A proline sits in a loop at one side of this binding site, just past a helix and near a long strand that leads into an acidic tail. The site belongs to the bacterial hydrogenase maturation factor HypA.

Target sequence: MHELYIAQSIISSVKKSLPNNVTADQVTHVRVEAGQLDAVVDETLIFLFDAIKAESGLSAATLTVEIIPVRCRCKACAHEFTLDLPIFLCPQCGSGDVDLLQGRGIRLTGIKADVEED

Starting minibinder, 84 residues: MRRRRRRRRLKIWIHFKPGNIVEVVFENEDGNTMVIRFDLEDLYSEILEADDISDEEWERYFRLFRKIIENLIKQYKEEKEKEQ

Predicted complex (target, then binder):
């Protein structure tokens, strides 16, 4: 259900972002960033988006998902690092006091539409 | 019987960037582009790129840009209200 809720939210955001003169069936591409911490399976999200998009008029749209890696900054030594596993420890000094710079949240980052003149 | 006129297609990209920045890219069939940046917080626009396009195309793209941004400003204001 996690990815289904996200897919529904993406569709809602796309439709809200369209001006009155661009219809949903003119949308050809939707781009989303998903933080590594959101634990989204991009293949599942794309599958569910494809399964439900037609009922909202987005029949021509292709969803692309980019997973954004976790990046942290240690508060104790200012070292910046990425994580392979969700272990929030500074690899330089061992401190657990770290700031999250990126890697959380779902964001609509792009909409492409093909429109005709007039 | 009405003759069917060949309509010029227009590709529009709306890019949502960090810092409440939106960049709208218009690309016509000839590959000519116009890129307009808008700051949703400061309500300021800036043309980043503009190929040599006709005055008609320029007016059309700016009209479309305005409609896109008006809608996004409305969305932005609604989101700020929910944060309160």
């Amino acid at each position: 259900m996690h990815e289904l809720y996200i897919a529904q939210s993406i569709i809602s955001s796309v439709k809200k972002s369209l001006p009155n003169n661009v219809t949903a069936d003119q949308v050809t591409h939707v781009r989303v960033e998903a933080g590594q911490l959101d634990a989204v399976v991009d293949e599942t999200l794309i599958f569910l988006f494809d399964a439900i998009k037609a009922e909202s008029g987005l029949s021509a749209a292709t969803l692309t998902v980019e997973i954004i890696p976790v990046r942290c900054r240690c508060k104790a030594c200012a070292h910046e690092f990425t994580l392979d596993l969700p272990i929030f420890l500074c690899p330089q000094c061992g401190s657990g006091d770290v700031d999250l710079l990126q890697g959380r949240g779902i964001r609509l980052t792009g909409i492409k539409a093909d429109v005709e003149e007039d | 019987m009405r003759r069917r006129r060949r309509r010029r297609r227009l590709k529009i990209w709306i890019h949502f960037k960090p810092g409440n920045i939106v960049e709208v890219v218009f690309e016509n069939e000839d590959g000519n582009t116009m890129v307009i940046r808008f700051d949703l917080e400061d309500l300021y626009s800036e043309i980043l790129e503009a190929d040599d396009i006709s005055d008609e195309e320029w007016e059309r793209y700016f009209r479309l840009f305005r409609k896109i941004i008006e809608n996004l400003i409305k969305q932005y204001k609604e989101e700020k209200e929910k944060e309160q």

Every structure here, like every gain, loss or tie in binding, is computed rather than measured. At the start, a binder strand pairs with the target strand, while a binder helix lies against target K16 to P19. Below, HypA residues are marked as the target's; all others belong to the binder.

Is the mutant with R to Q at position 8 and I to V at position 12 worse at binding? Loop residue R8 shares a backbone hydrogen bond with target E117; strand residue I12 pairs with target A113 and touches target V115.

Result: No, it is predicted to be equivalent, and the start remains the working design. V12 no longer reaches target V115, but both backbone bonds survive, which may explain the tolerance.

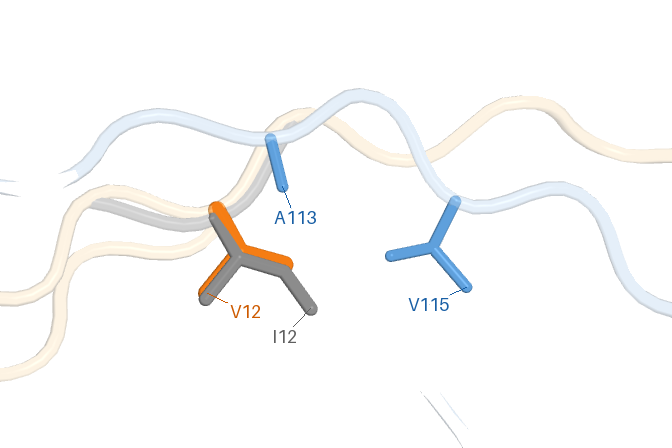
I to V at position 12, with the old side chain gray, the new one orange and target A113 and V115 blue. In every panel, a dashed line is a polar contact in that particular model; the text counts only contacts that most of the models share.

With F to H at position 16 and L to Q at position 64, does the binder hold on any differently? Strand residue F16 rests against target L108, T109 and I111, pairing backbones with target T109; helix residue L64 grazes target N21.

Result: Yes, its predicted hold is far weaker. No reliable bound arrangement emerges, so the cost of making two hydrophobic side chains polar is only a possible explanation.

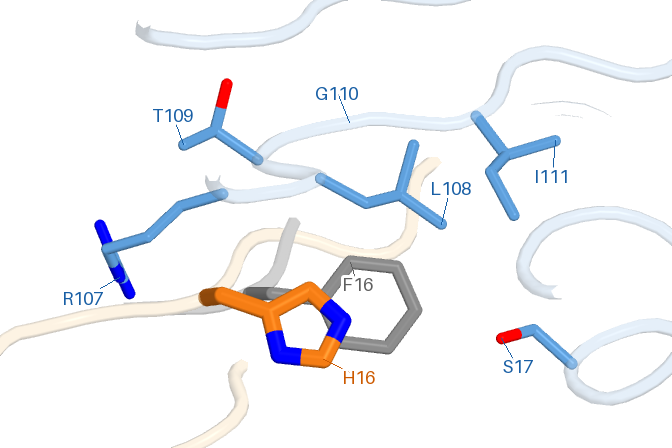
F to H at position 16, with target S17 and R107 through I111.

What should we expect from W to Y at position 13 and N to Y at position 71? On the strand, W13 covers target H29, I111 and K112; on the helix, N71 hydrogen-bonds to the backbone of target K16, S17 and L18.

Result: Probably diminished binding. Y13 touches only target K112. Y71 lies along target K16 to P19 but bonds only to target K16. Either lost surface or lost hydrogen bonds could be responsible.

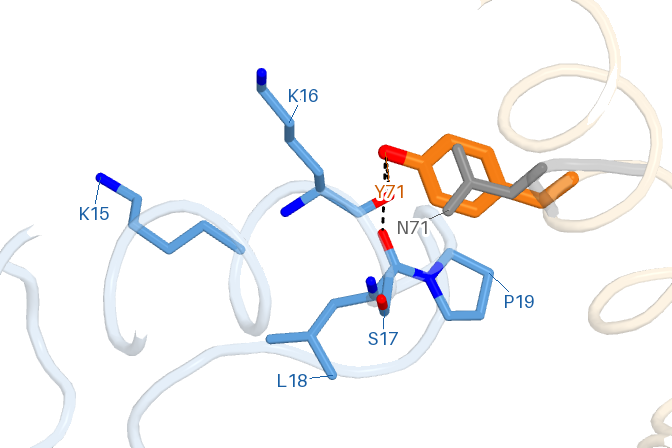
N to Y at position 71, with target K15 through P19.

Is binding worse with P to W at position 18 and N to M at position 71? Strand residue P18 hardly reaches target R107, while N71 bonds to the backbone of target K16 to L18.

Result: Yes, it is predicted to be worse. W18 leans on target R107 and M71 on target P19. Methionine cannot reproduce the amide's hydrogen bonds, a plausible cost, though neither substitution is tested alone.

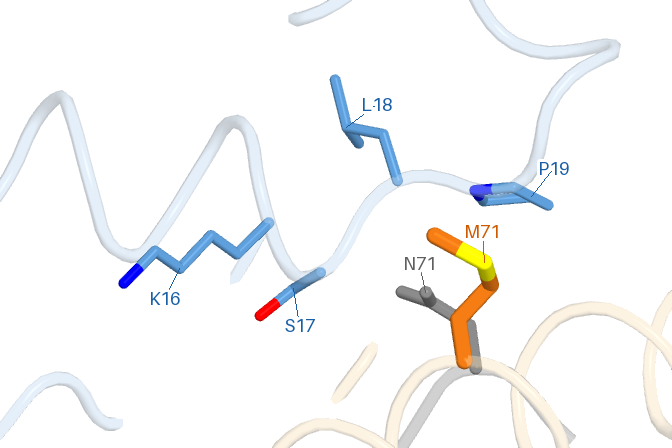
N to M at position 71, with target K16 through P19.

Does the hold change with I to V at position 14 and K to R at position 67? Strand residue I14 pairs backbones with target I111; helix residue K67 skims target P19 and N21.

Result: Not really; the modelled hold is as before, and the mutant is set aside. Both conservative replacements keep the old contacts, and a new salt bridge from R9 to target D114 brings no evident benefit.

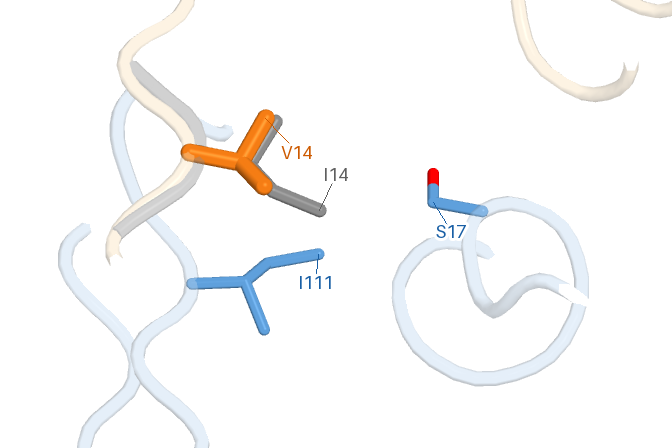
I to V at position 14, with target S17 and I111.

What is the expected outcome of I to A at position 14 and F to V at position 16? I14 pairs with target I111, and the F16 ring meets target L108, T109 and I111.

Result: Probably greatly diminished binding. The mutant cannot be placed on the target with confidence. Shrinking two neighboring hydrophobic side chains may remove support for the paired strands.

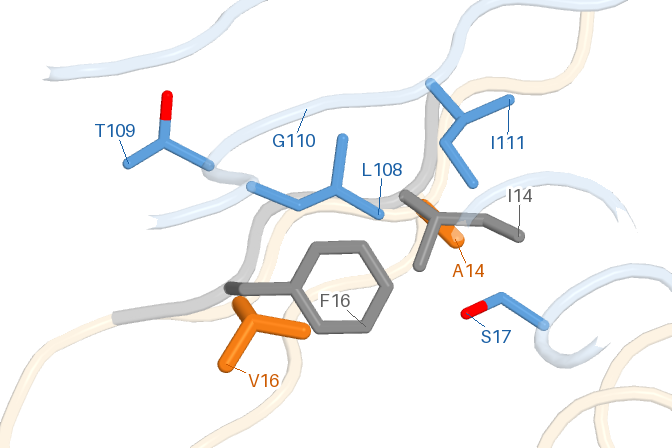
F to V at position 16 and I to A at position 14, overlaid on the earlier design's pose, with target S17 and L108 through I111.

Is the mutant with L to N at position 10 and F to L at position 16 a worse binder? Strand residue L10 pairs with and rests against target V115; F16 contacts target L108, T109 and I111.

Result: Yes, it is predicted to be far worse. Backbone pairing persists and N10 bonds to target E117, but N10 loses the side-chain contact with target V115, and L16 that with target I111. Poorer hydrophobic packing at both ends of the strand may be the cause.

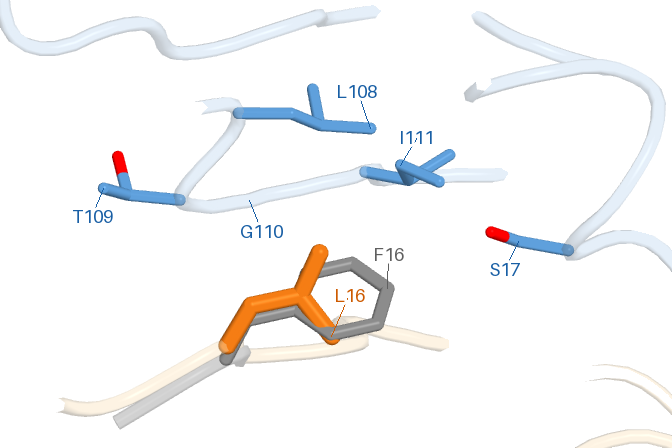
F to L at position 16, with target S17 and L108 through I111.

If we swap in F to Q at position 16 and L to M at position 64, does the grip change? F16 lies against target L108, T109 and I111; L64 only brushes target N21.

Result: Yes, the computed grip weakens sharply. M64 settles against target N21, but Q16 retains only target T109. A flexible polar chain is probably a poor substitute for the ring.

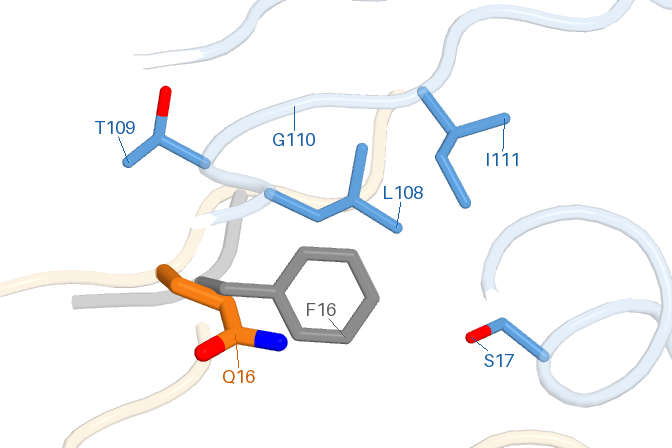
F to Q at position 16, with target S17 and L108 through I111.

What is expected of R to N at position 7 and Q to W at position 75? Loop residue R7 touches target E116; helix residue Q75 touches target K16 and bonds to its backbone.

Result: Probably much weaker binding. N7 adds a hydrogen bond to target E116, W75 scarcely meets target K16, and L10 loses its packing against target V115. Lost positive charge near the acidic tail or the bulky indole could each contribute.

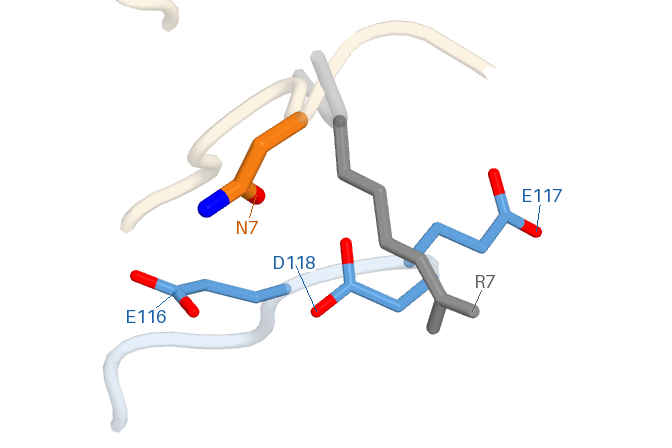
R to N at position 7, with target E116, E117 and D118.

Is binding worse with K to S at position 11 and I to V at position 12? Strand residue K11 lies against the similarly charged target K112; I12 pairs with target A113 and touches target V115.

Result: No, it is predicted to be better, and this mutant becomes the working design. S11 hydrogen-bonds to target D114, and V12 nestles against target A113. Relief of charge repulsion is a likely reason, although the serine is never tested alone.

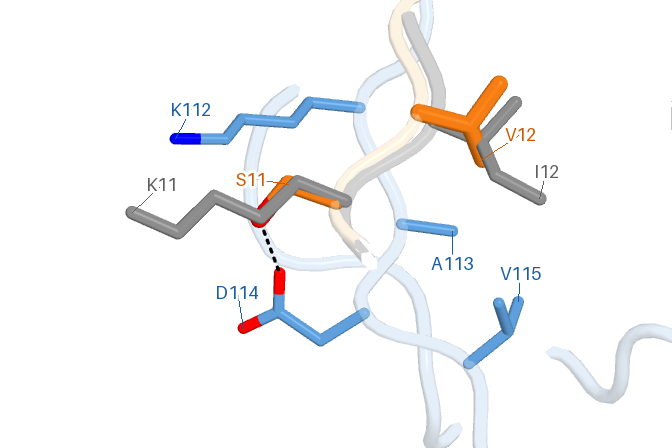
K to S at position 11 and I to V at position 12, with target K112 through V115.

Does the binder hold differently with R to H at position 60 and N to Q at position 71? Helix residue R60 touches target E117; N71 bonds to the backbone of target K16 to L18 and now meets target P19.

Result: Not really; predicted binding is unchanged, and neither substitution is kept. H60 has little contact with target E117. Q71 bonds to target K16 and lies along target S17 to P19, while Q75 bonds to target S17, perhaps compensating.

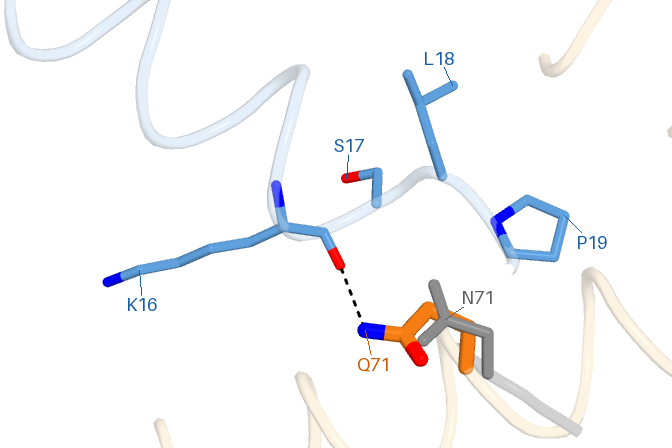
N to Q at position 71, with target K16 through P19.

What should follow from L to V at position 64 and I to V at position 68? On the helix, L64 lightly brushes target N21, V22 and V115, and I68 rests on target P19.

Result: Probably unchanged binding, so the working design stays. V64 meets target E117 and V68 still reaches target P19, suggesting that smaller hydrophobic residues suffice here.

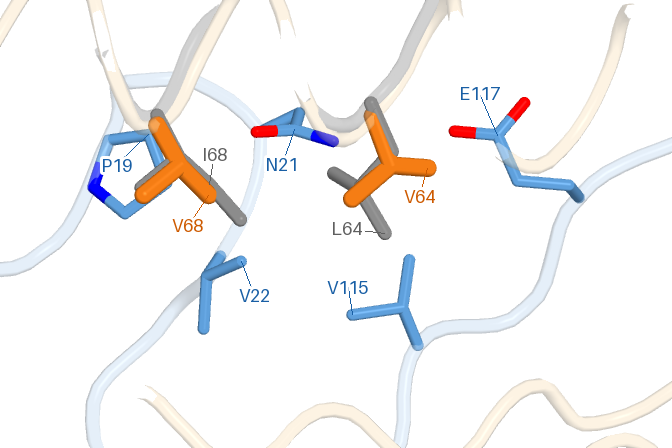
L to V at position 64 and I to V at position 68, with target P19, N21, V22, V115 and E117.

Is the mutant with R to E at position 9 and F to Y at position 16 worse at binding? Strand residue R9 grazes target V115 and E116; F16 contacts target L108, T109 and I111.

Result: Yes, it is predicted to be worse. E9 puts negative charge near target D114. Y16 touches target R107 to T109 and bonds to the backbone of target L108, but loses target I111 and the pairing with target T109. Both repulsion and disturbed pairing may matter.

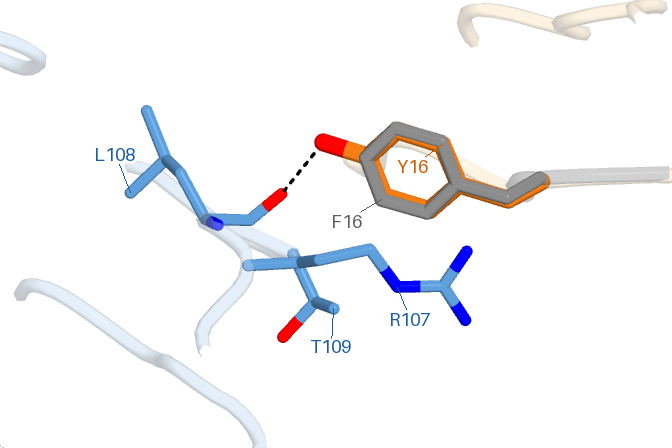
F to Y at position 16, the old binder overlaid on the new pose, with target R107, L108 and T109.

With Y to R at position 61 and K to R at position 67, is the hold any different? Helix residue Y61 has no consistent contact with the target; K67 lies against target N21.

Result: Yes, it is predicted to hold on better, and both substitutions enter the working design. R61 forms a salt bridge with target E117, R67 stays against target N21, and H15 gains a hydrogen bond to target R31. The new charge pair plausibly helps, though its effect is not isolated.

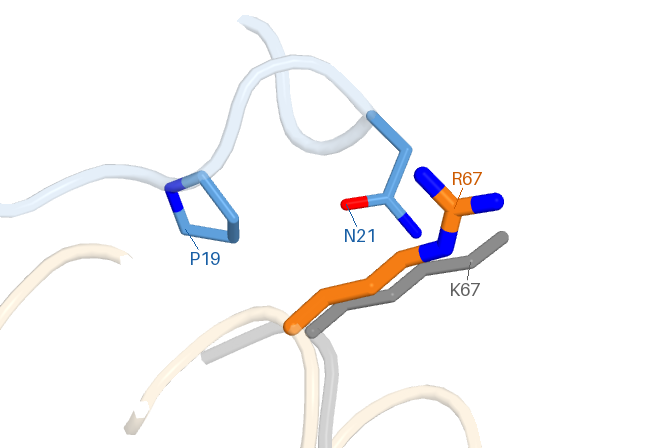
K to R at position 67, with target P19 and N21.

What is the expected outcome of F to A at position 16 and R to L at position 60? F16 spans target L108, T109 and I111; R60 now only skims target E117 and D118.

Result: Probably greatly diminished binding. L60 touches target E117, while A16 keeps only its contact and backbone bond with target T109. Pairing alone seems unable to make up for the missing ring.

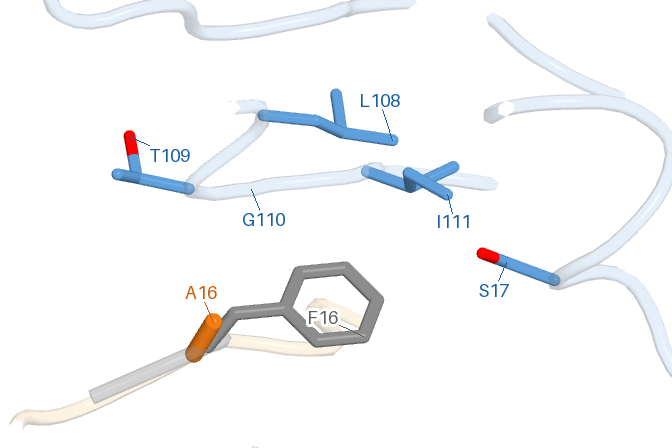
F to A at position 16, with target S17 and L108 through I111.

Is binding worse with E to R at position 57 and R to W at position 67? Helix residue E57 sits near the likewise negative target E117; R67 touches target N21.

Result: Yes, computed binding is worse. R57 makes a salt bridge with target E117 and W67 still meets target N21, so the contacts do not explain the loss.

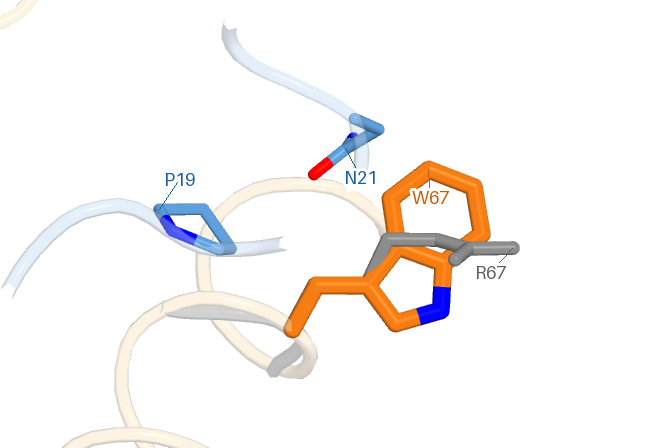
R to W at position 67, with target P19 and N21.

Does the grip change with R to T at position 8 and Q to L at position 75? R8 touches and pairs backbones with target E117; Q75 lies against target K16.

Result: Not really; the modelled grip is the same, and the working design stands. T8 drifts off the target and R7 loses its salt bridge to target E116, while L75 keeps target K16. New contacts from V12 to target A113 and R60 to target E117 may offset the losses.

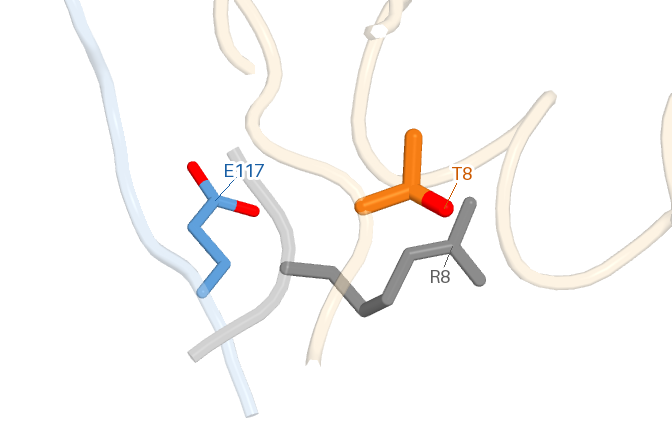
R to T at position 8, with target E117.

What should we expect from W to Y at position 13 and L to F at position 64? W13 now covers target H29, R31 and G110 to K112; L64 just reaches target N21, V22 and V115.

Result: Probably unchanged binding, and the mutant is not carried forward. Y13 retains only target K112, while F64 presses more fully against target N21, V22 and V115. A gain on the helix may balance a loss on the strand.

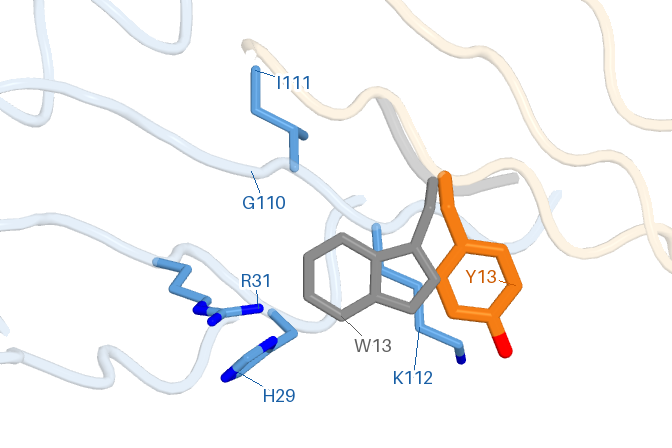
W to Y at position 13, with target H29, R31 and G110 through K112.

The best design overall carries K to S at position 11, I to V at position 12, Y to R at position 61 and K to R at position 67. It is predicted to bind far better than the start, with a confidently modelled interface.

Final sequence: MRRRRRRRRLSVWIHFKPGNIVEVVFENEDGNTMVIRFDLEDLYSEILEADDISDEEWERRFRLFRRIIENLIKQYKEEKEKEQ

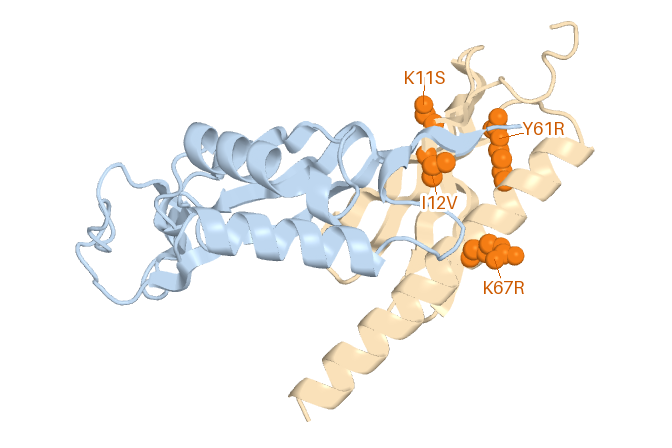
The whole final complex, target pale blue and binder pale orange, with side chains that differ from the start as orange spheres.

What does this target want from a binder? The predictions favor a strand whose positions 10, 12, 14 and 16 pair with target V115, A113, I111 and T109. They favor leucine at 10, isoleucine or valine at 12 and 14, and above all phenylalanine at 16: every mutant replacing it fares worse, although each carries a second substitution. Tryptophan at 13 covers more of the target than tyrosine does.

On the helix, they favor an amide at 71 to hydrogen-bond with the target backbone, and an aliphatic residue at 68 against target P19. For charge, they favor a small neutral polar residue at 11 and arginines at 7 and 61 facing target E116 and E117. With the caution that substitutions come in pairs, they argue against shrinking or adding polarity to position 16, losing the amide at 71, placing like charges beside target K112 or D114, and putting tryptophan at 67 or 75.